Student: The target is the bacterial small ribosomal subunit protein bS20, and the binder is a nanobody.

Target sequence: MANTKSAEKRARAARHARQRNVSVKSSFRTLTKRFDELLDQDPAQAERMLPSVLSALDQAAGRGVIHANTAARRKSRLAARLRARLAEGTTENGGS

Starting nanobody: EVQLVESGGGLVQAGGSLRLSCVASGIDIGRKLMAWYRQPPGNERDWVATIFVEFAHEADSVKGRFTVSRDNAKNTLYLQMNSLEPEDTATYYCWDLDNNIWGQGTLVTVSS

Predicted structure:
Amino acid sequence: MANTKSAEKRARAARHARQRNVSVKSSFRTLTKRFDELLDQDPAQAERMLPSVLSALDQAAGRGVIHANTAARRKSRLAARLRARLAEGTTENGGS
Amino acid sequence: EVQLVESGGGLVQAGGSLRLSCVASGIDIGRKLMAWYRQPPGNERDWVATIFVEFAHEADSVKGRFTVSRDNAKNTLYLQMNSLEPEDTATYYCWDLDNNIWGQGTLVTVSS
């Protein structure tokens, strides 16, 4: 059996890991909501920020925080929305 | 009120190292998506690195040379830059997605 100090250290680490998992799910929901708002407000800036959000979705799926199918669906939706908004903005606002 | 202040930039020779800091106030960066971007002279801002909660991801162009990290006790985001090259010359910005704000930037100049 592990000694008492080692067991206490591992138990403390496990509690922190569970708390971080719950916190990660909450932060991920906020992240998605905030990026959707950015996409609506400023598509050009959203395009520059997209790699950061895709990376976060990939890492969340890789850690099991969200299901891989959920991550793939959200990435596809974000990419499609961004493409549409940039095409509209370029045609309407960009003057090309 | 959220405020981001970058520091640590300067002039460095190729092959050198710098550590950039981004001190945040008005937000707890420990759980937020935070990123480093850089804007080379006359160009658009390019993504450099992202940290979200405990997950860090650096762009392929700086992979193995740059490392993003965070000190929650100091509410500070870091970018450790090693093996610097002249093409790394840029103004470096930290960015907070949650409030969609940028710091003022810190200039890094890498001479050959």

Every structure and binding effect discussed here comes from prediction rather than measurement.

Numbering each chain sequentially, what does V53L+E54I+D98F do in the first trial?

Tutor: It ranks far better and becomes the reference. In CDR3, D98 formed a salt bridge with target R34, whereas F98 lies against target T30, L31 and R34. In CDR2, V53 only grazed target V24 and S27, and the longer L53 settles against them. E54 had no steady partner, but I54 meets target R63. Binder Y37 loses its hydrogen bonds, while binder L97 reaches target L38. Added nonpolar contact probably outweighs the lost polar bonds, though no single mutation can take the credit.

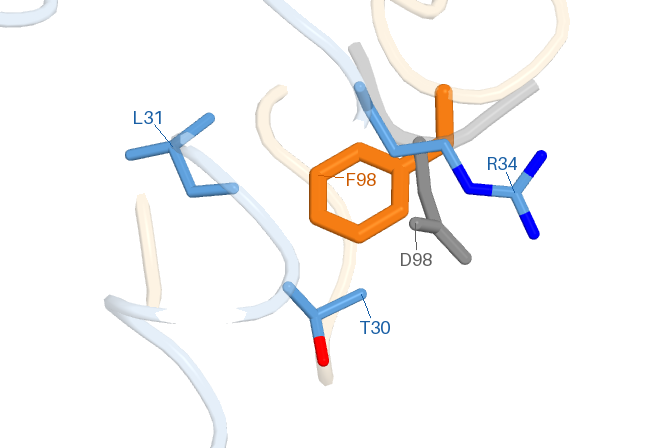
D98F is shown beside target T30, L31 and R34, with the old side chain gray, the new one orange and target residues blue. Only one of the repeated predictions is pictured each time, with dashes for its possible hydrogen bonds; the discussion ignores those that don't recur across predictions.

Student: What about F52L+F55V+N100I?

Tutor: This ranks far worse, and the model cannot place the binder reliably. In the reference, CDR2's F52 covers target S27, F28, L31 and A56, while F55 spans target F28, A56, Q59, A60 and R63. Smaller side chains may leave that surface underfilled. CDR3's N100, next to target L38, changes too, so the cause is uncertain.

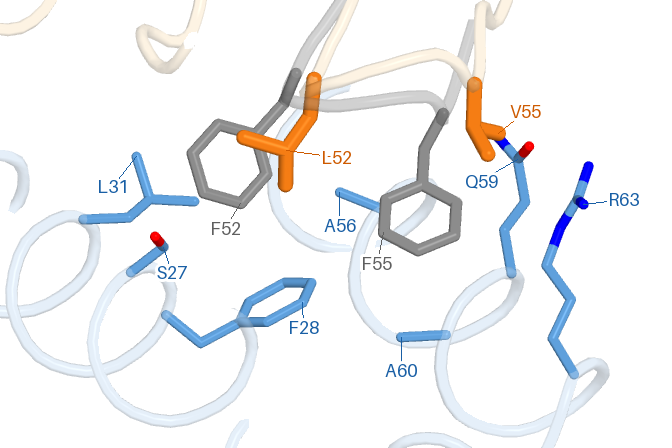
F55V and F52L are overlaid on the reference pose near target F28, L31, A56 and Q59.

Student: How does R31Q+F55I+F98W fare?

Tutor: By the model, it is far less likely to bind. CDR1's R31 hydrogen-bonded to target S23 and S27, while Q31 finds no steady partner. W98 keeps the neighbors F98 had. I55 holds target Q59 and A60 but loses F28, A56 and R63, suggesting that a branched side chain cannot match the ring's reach.

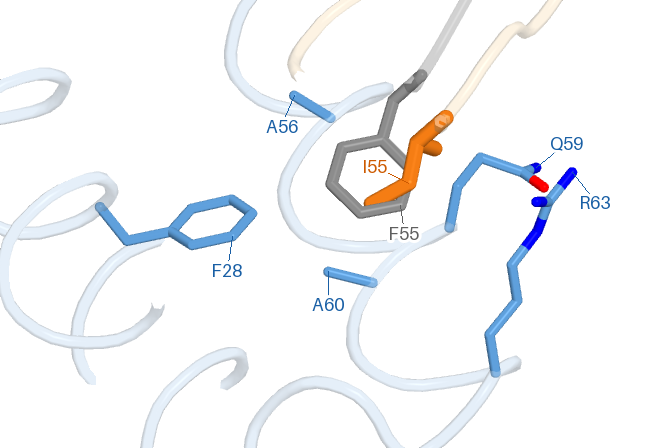
F55I is shown with target F28, A56, Q59, A60 and R63.

Student: And I54E+F55M+A56T?

Tutor: It ranks far worse, and the binder shifts. Restored E54 only brushes target R63, despite their opposite charges. M55 keeps target Q59, A60 and R63 but misses F28 and A56, and binder F52 loses target L31. Binder T56 retains the backbone hydrogen bond that alanine made to target Q59, so thinner nonpolar contact seems the likelier problem.

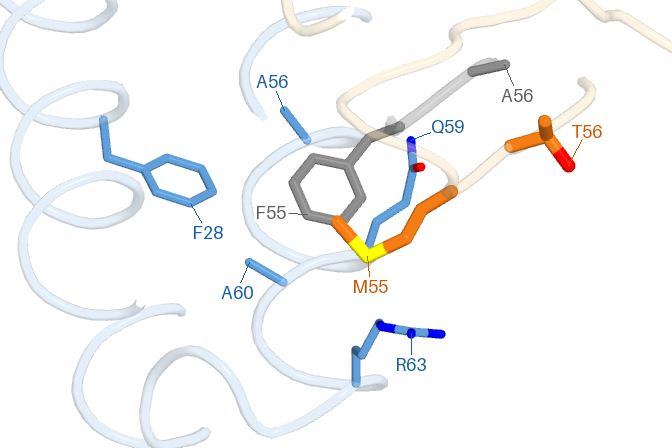
F55M and A56T appear with target F28, A56, Q59, A60 and R63.

Student: What happens with H57E+W95H+F98V?

Tutor: The variant ranks far worse, with no dependable placement. CDR2's H57 rested against target S55, and CDR3's W95 against target L38, Q45 and M49. Shrinking both W95 and F98 plausibly strips away much of CDR3's contact surface, while E57 brings a charge to the interface.

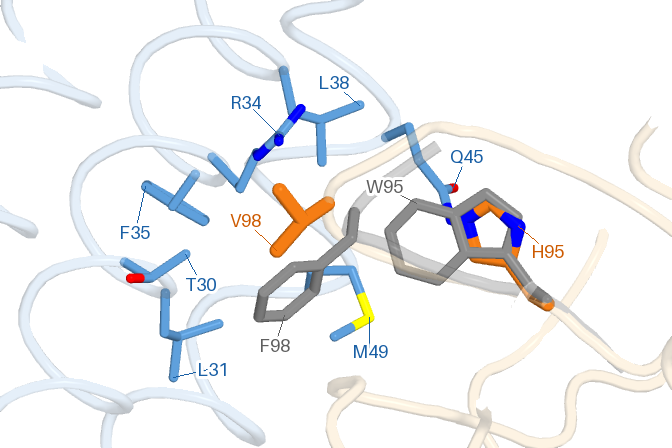
F98V and W95H are overlaid on the reference pose near target L31, R34, L38 and M49.

Student: Where does T50Q+A56T+F98E land?

Tutor: It ranks far worse, and its position on the target is unresolved. CDR2's small T50 hydrogen-bonded to target S52, where glutamine may be too long. E98 could in principle pair with target R34, but it gives up the ring that covered target T30 and L31. Binder position 56 bonds through its backbone, making A56T a less obvious suspect.

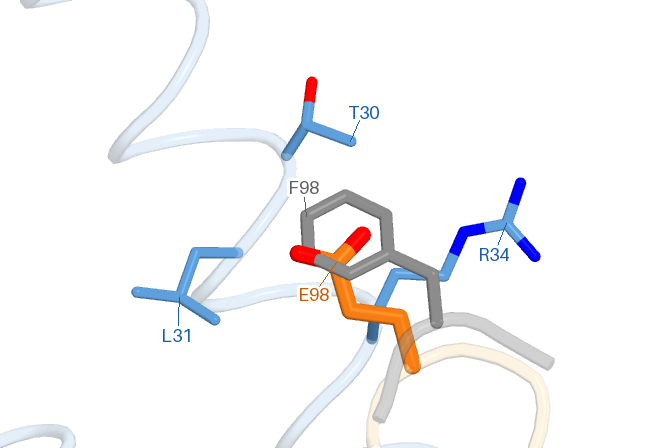
F98E is overlaid on the reference pose beside target T30, L31 and R34.

Student: What does L33M+L53K+F98W give?

Tutor: A design far less likely to bind, by the model. CDR1's M33 keeps leucine's contact with target L31 and adds S52. K53 trades contact with target V24 and S27 for a hydrogen bond to S23. W98 still covers target T30 and L31, and makes a backbone hydrogen bond with R34. But the binder shifts, separating its F52 from target L31 and its F55 from target F28. New hydrogen bonds apparently do not repay those losses.

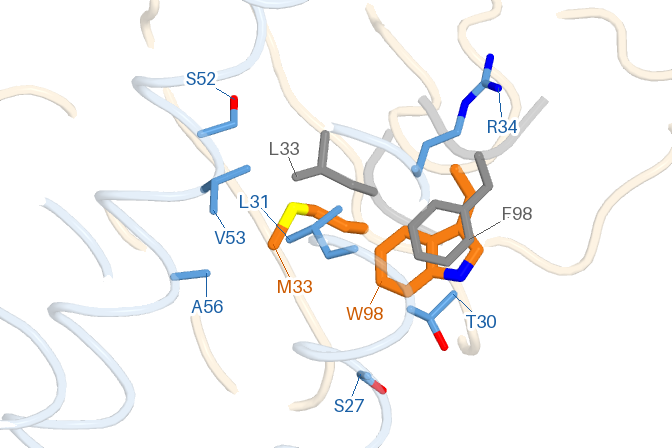
F98W and L33M are shown with target T30, L31, R34 and S52.

Student: How about L33T+T50D+H57F?

Tutor: That ranks far worse, and the predicted arrangement is too uncertain to read. T33 offers target L31 less hydrocarbon than leucine did. D50 would put a charge against target S52, which is costly if shielded from water. F57 removes histidine's polar atoms beside target S55. Any of these might contribute.

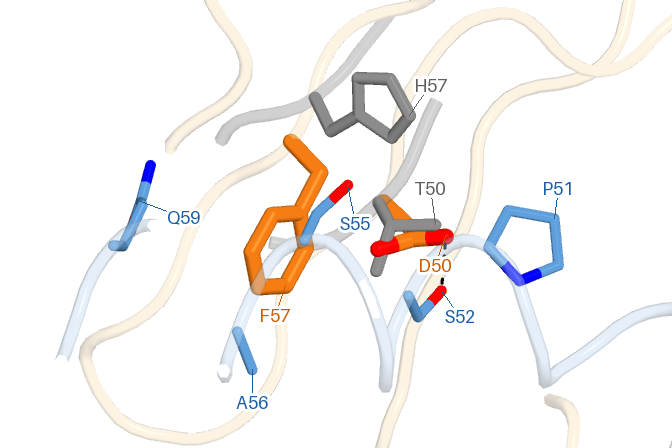
H57F and T50D appear with target P51, S52, S55, A56 and Q59.

Student: What comes of A56T+E58Y+L97F?

Tutor: It ranks about the same, so the reference stays. F97 touches the same target residues as leucine did: L31, R34, F35, L38 and M49. That largely hydrophobic patch seems to accept either side chain. Binder T56 keeps the backbone bond to target Q59, and CDR2 position 58 has no steady contact as glutamate or tyrosine.

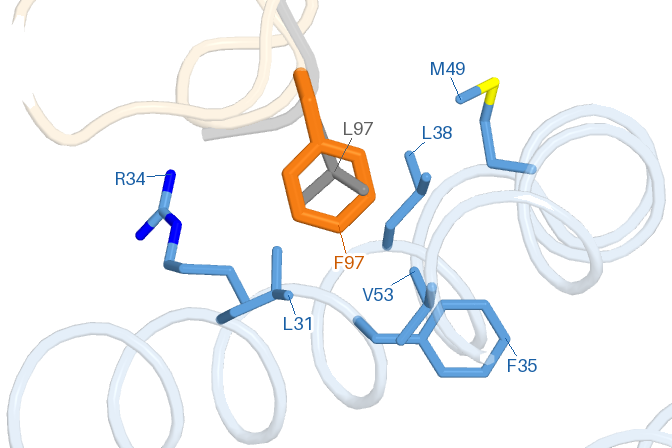
L97F is shown among target L31, R34, F35, L38 and M49.

Student: And L33Y+F52Y+H57F?

Tutor: The ranking is far worse. Y33 keeps target L31 and hydrogen-bonds to S52, and F57 extends from target S55 to A56 and Q59. However, the binder shifts, and Y52 retains only target S27, losing F28, L31 and A56. Binder T50 also loses its hydrogen bond to target S52. The added bulk may push the binder out of its fit.

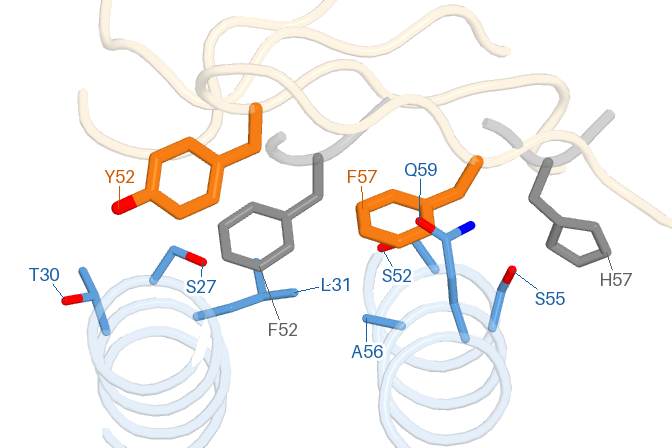
F52Y and H57F are shown near target S27, L31, S55, A56 and Q59.

Student: How does L33K+H57K+F98Y do?

Tutor: By the model, binding is far less likely, and no reliable complex emerges. The lysines put positive charge where the reference touches uncharged target L31 and S55, on a protein already rich in arginine and lysine. That may matter more than the hydroxyl Y98 adds near target R34, but the effects cannot be separated.

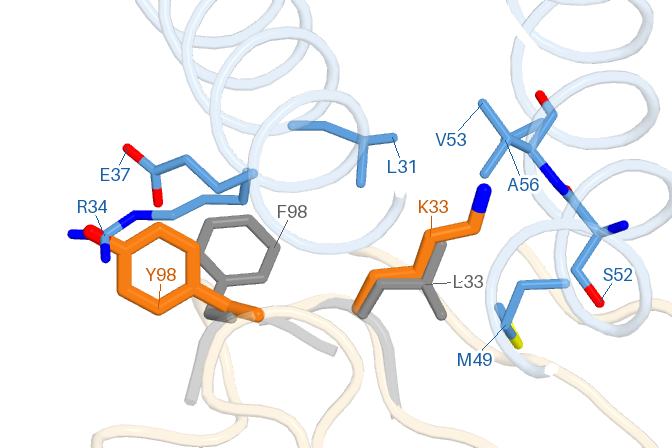
L33K and F98Y are overlaid on the reference pose near target L31, R34 and S52.

Student: What about F52L+F55Y+W95R?

Tutor: It ranks far worse, without a trustworthy placement. L52 removes the ring beside target F28 and L31, Y55 adds a hydroxyl to the neighboring ring, and R95 sets a charge where tryptophan met target L38 and M49. Each could disturb nonpolar contact, so tyrosine at 55 cannot be judged alone.

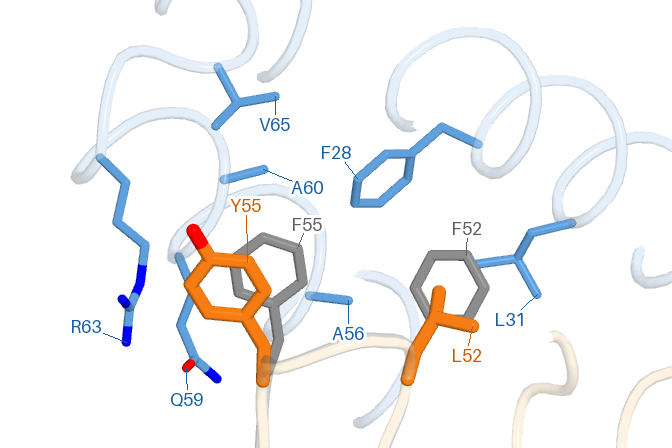
F55Y and F52L are overlaid on the reference pose near target F28, L31, A56 and R63.

Student: What is the result for F55Q+A56H+F98S?

Tutor: This ranks far worse, and the model settles on no clear binding position. Polar side chains replace the rings that met target F28 and A60 on one side and T30 and L31 on the other, probably weakening both patches. Binder H56 could still offer its backbone to target Q59, but its effect is unknown.

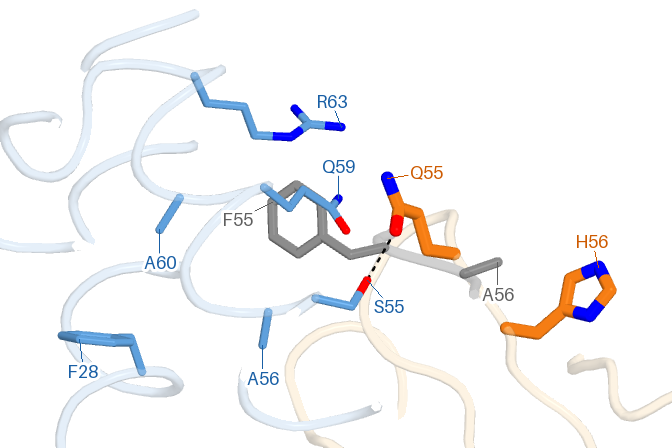
F55Q and A56H are overlaid on the reference pose near target F28, Q59, A60 and R63.

Student: How does F52Y+F55I+W95H compare?

Tutor: It is far less likely to bind, by the model, and sits differently. Y52 keeps target S27 and L31 and adds T30, but leaves F28 and A56. I55 abandons phenylalanine's site for target V24 and S27. H95 hydrogen-bonds to target Q45 but lacks tryptophan's contact with L38 and M49. The original rings together seem to hold the binder in register.

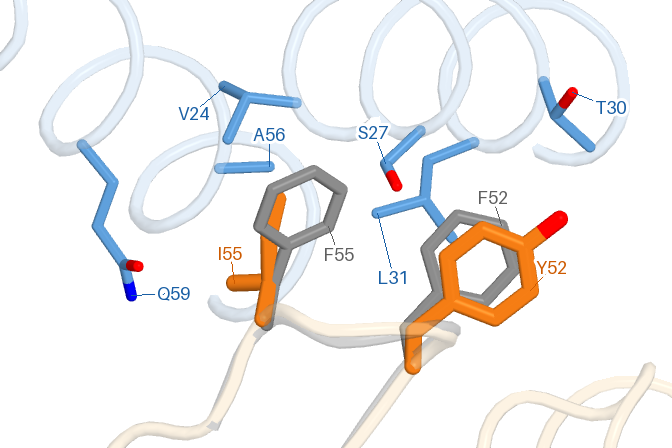
F55I and F52Y appear with the old binder laid onto the new pose, near target V24, S27, T30 and L31.

Student: And A35F+F55H+H57Y?

Tutor: The variant ranks far worse, with no reliable structure for the complex. CDR1's A35 only skimmed target M49, but that need not mean there is room for a ring. H55 is smaller and more polar than the phenylalanine beside target F28, and Y57 adds bulk near target S55. Crowding and lost contact are both plausible.

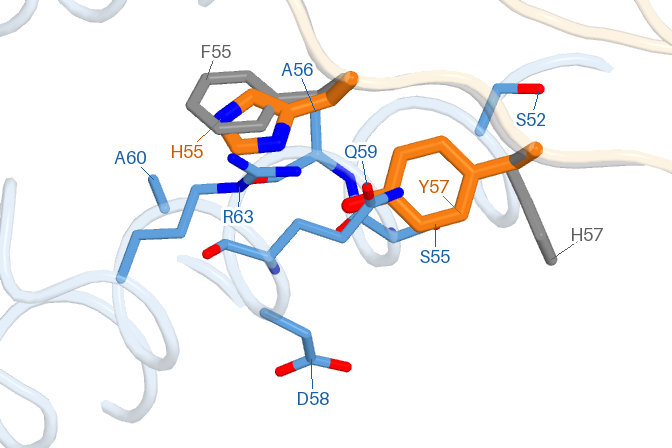
H57Y and F55H are overlaid on the reference pose near target S55, A56, Q59 and R63.

Student: What does R31N+A56T+E58Y do?

Tutor: It ranks better and becomes the reference. N31 gives up arginine's hydrogen bonds to target S23 and S27, T56 keeps the backbone bond to target Q59, and Y58, like glutamate, has no steady partner. Binder T50 newly touches target M49, but the contacts do not really explain the gain. A56T+E58Y made no clear difference alongside L97F, so R31N may help, or L97F may have masked a benefit.

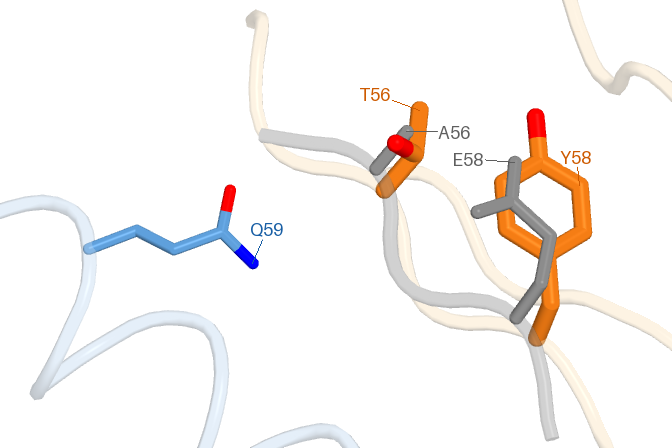
A56T and E58Y are shown with target Q59.

Student: Which design is best overall?

Tutor: This one, carrying R31N+V53L+E54I+A56T+E58Y+D98F. It ranks far better than the start, and its interface is predicted with confidence.

Final nanobody: EVQLVESGGGLVQAGGSLRLSCVASGIDIGNKLMAWYRQPPGNERDWVATIFLIFTHYADSVKGRFTVSRDNAKNTLYLQMNSLEPEDTATYYCWDLFNNIWGQGTLVTVSS

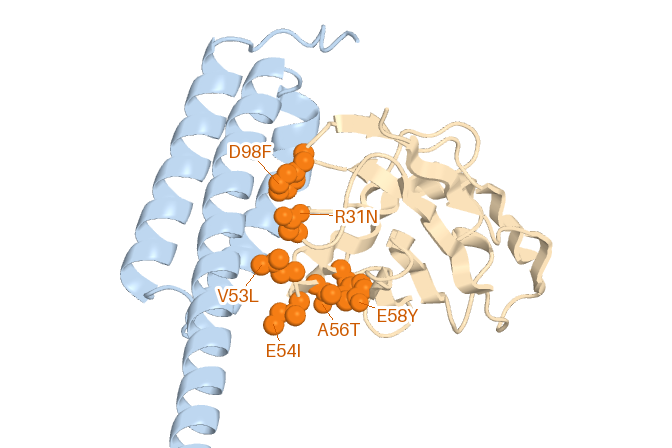
The final complex shows the target in pale blue and the binder in pale orange, with side chains that differ from the start as orange spheres.

Student: So what does this target want from a binder?

Tutor: The predictions favor broad nonpolar coverage of its helices. In CDR2, that means phenylalanines at 52 and 55 around target F28, with L53 against target V24 and I54 against target R63. In CDR3, they favor W95 by target L38 and M49, leucine or phenylalanine at 97 by target F35, and F98 across target T30, L31 and R34. Binder L33 adds to the cover over target L31.

The favored polar contacts are binder T50 and H57 with target S52, framework Y37 with target Q45, and the backbone of binder 56 with target Q59. Binder positions 31, 56 and 58 accept change, and the starting R31 hydrogen bonds and D98 salt bridge appear dispensable.

The predictions argue against shrinking the aromatic side chains, adding charge to nonpolar patches, or crowding binder 33, 35, 50 and 57. Every variant that replaces F52, F55, W95 or F98 ranks far worse, even with another ring, although those mutations always come in combination.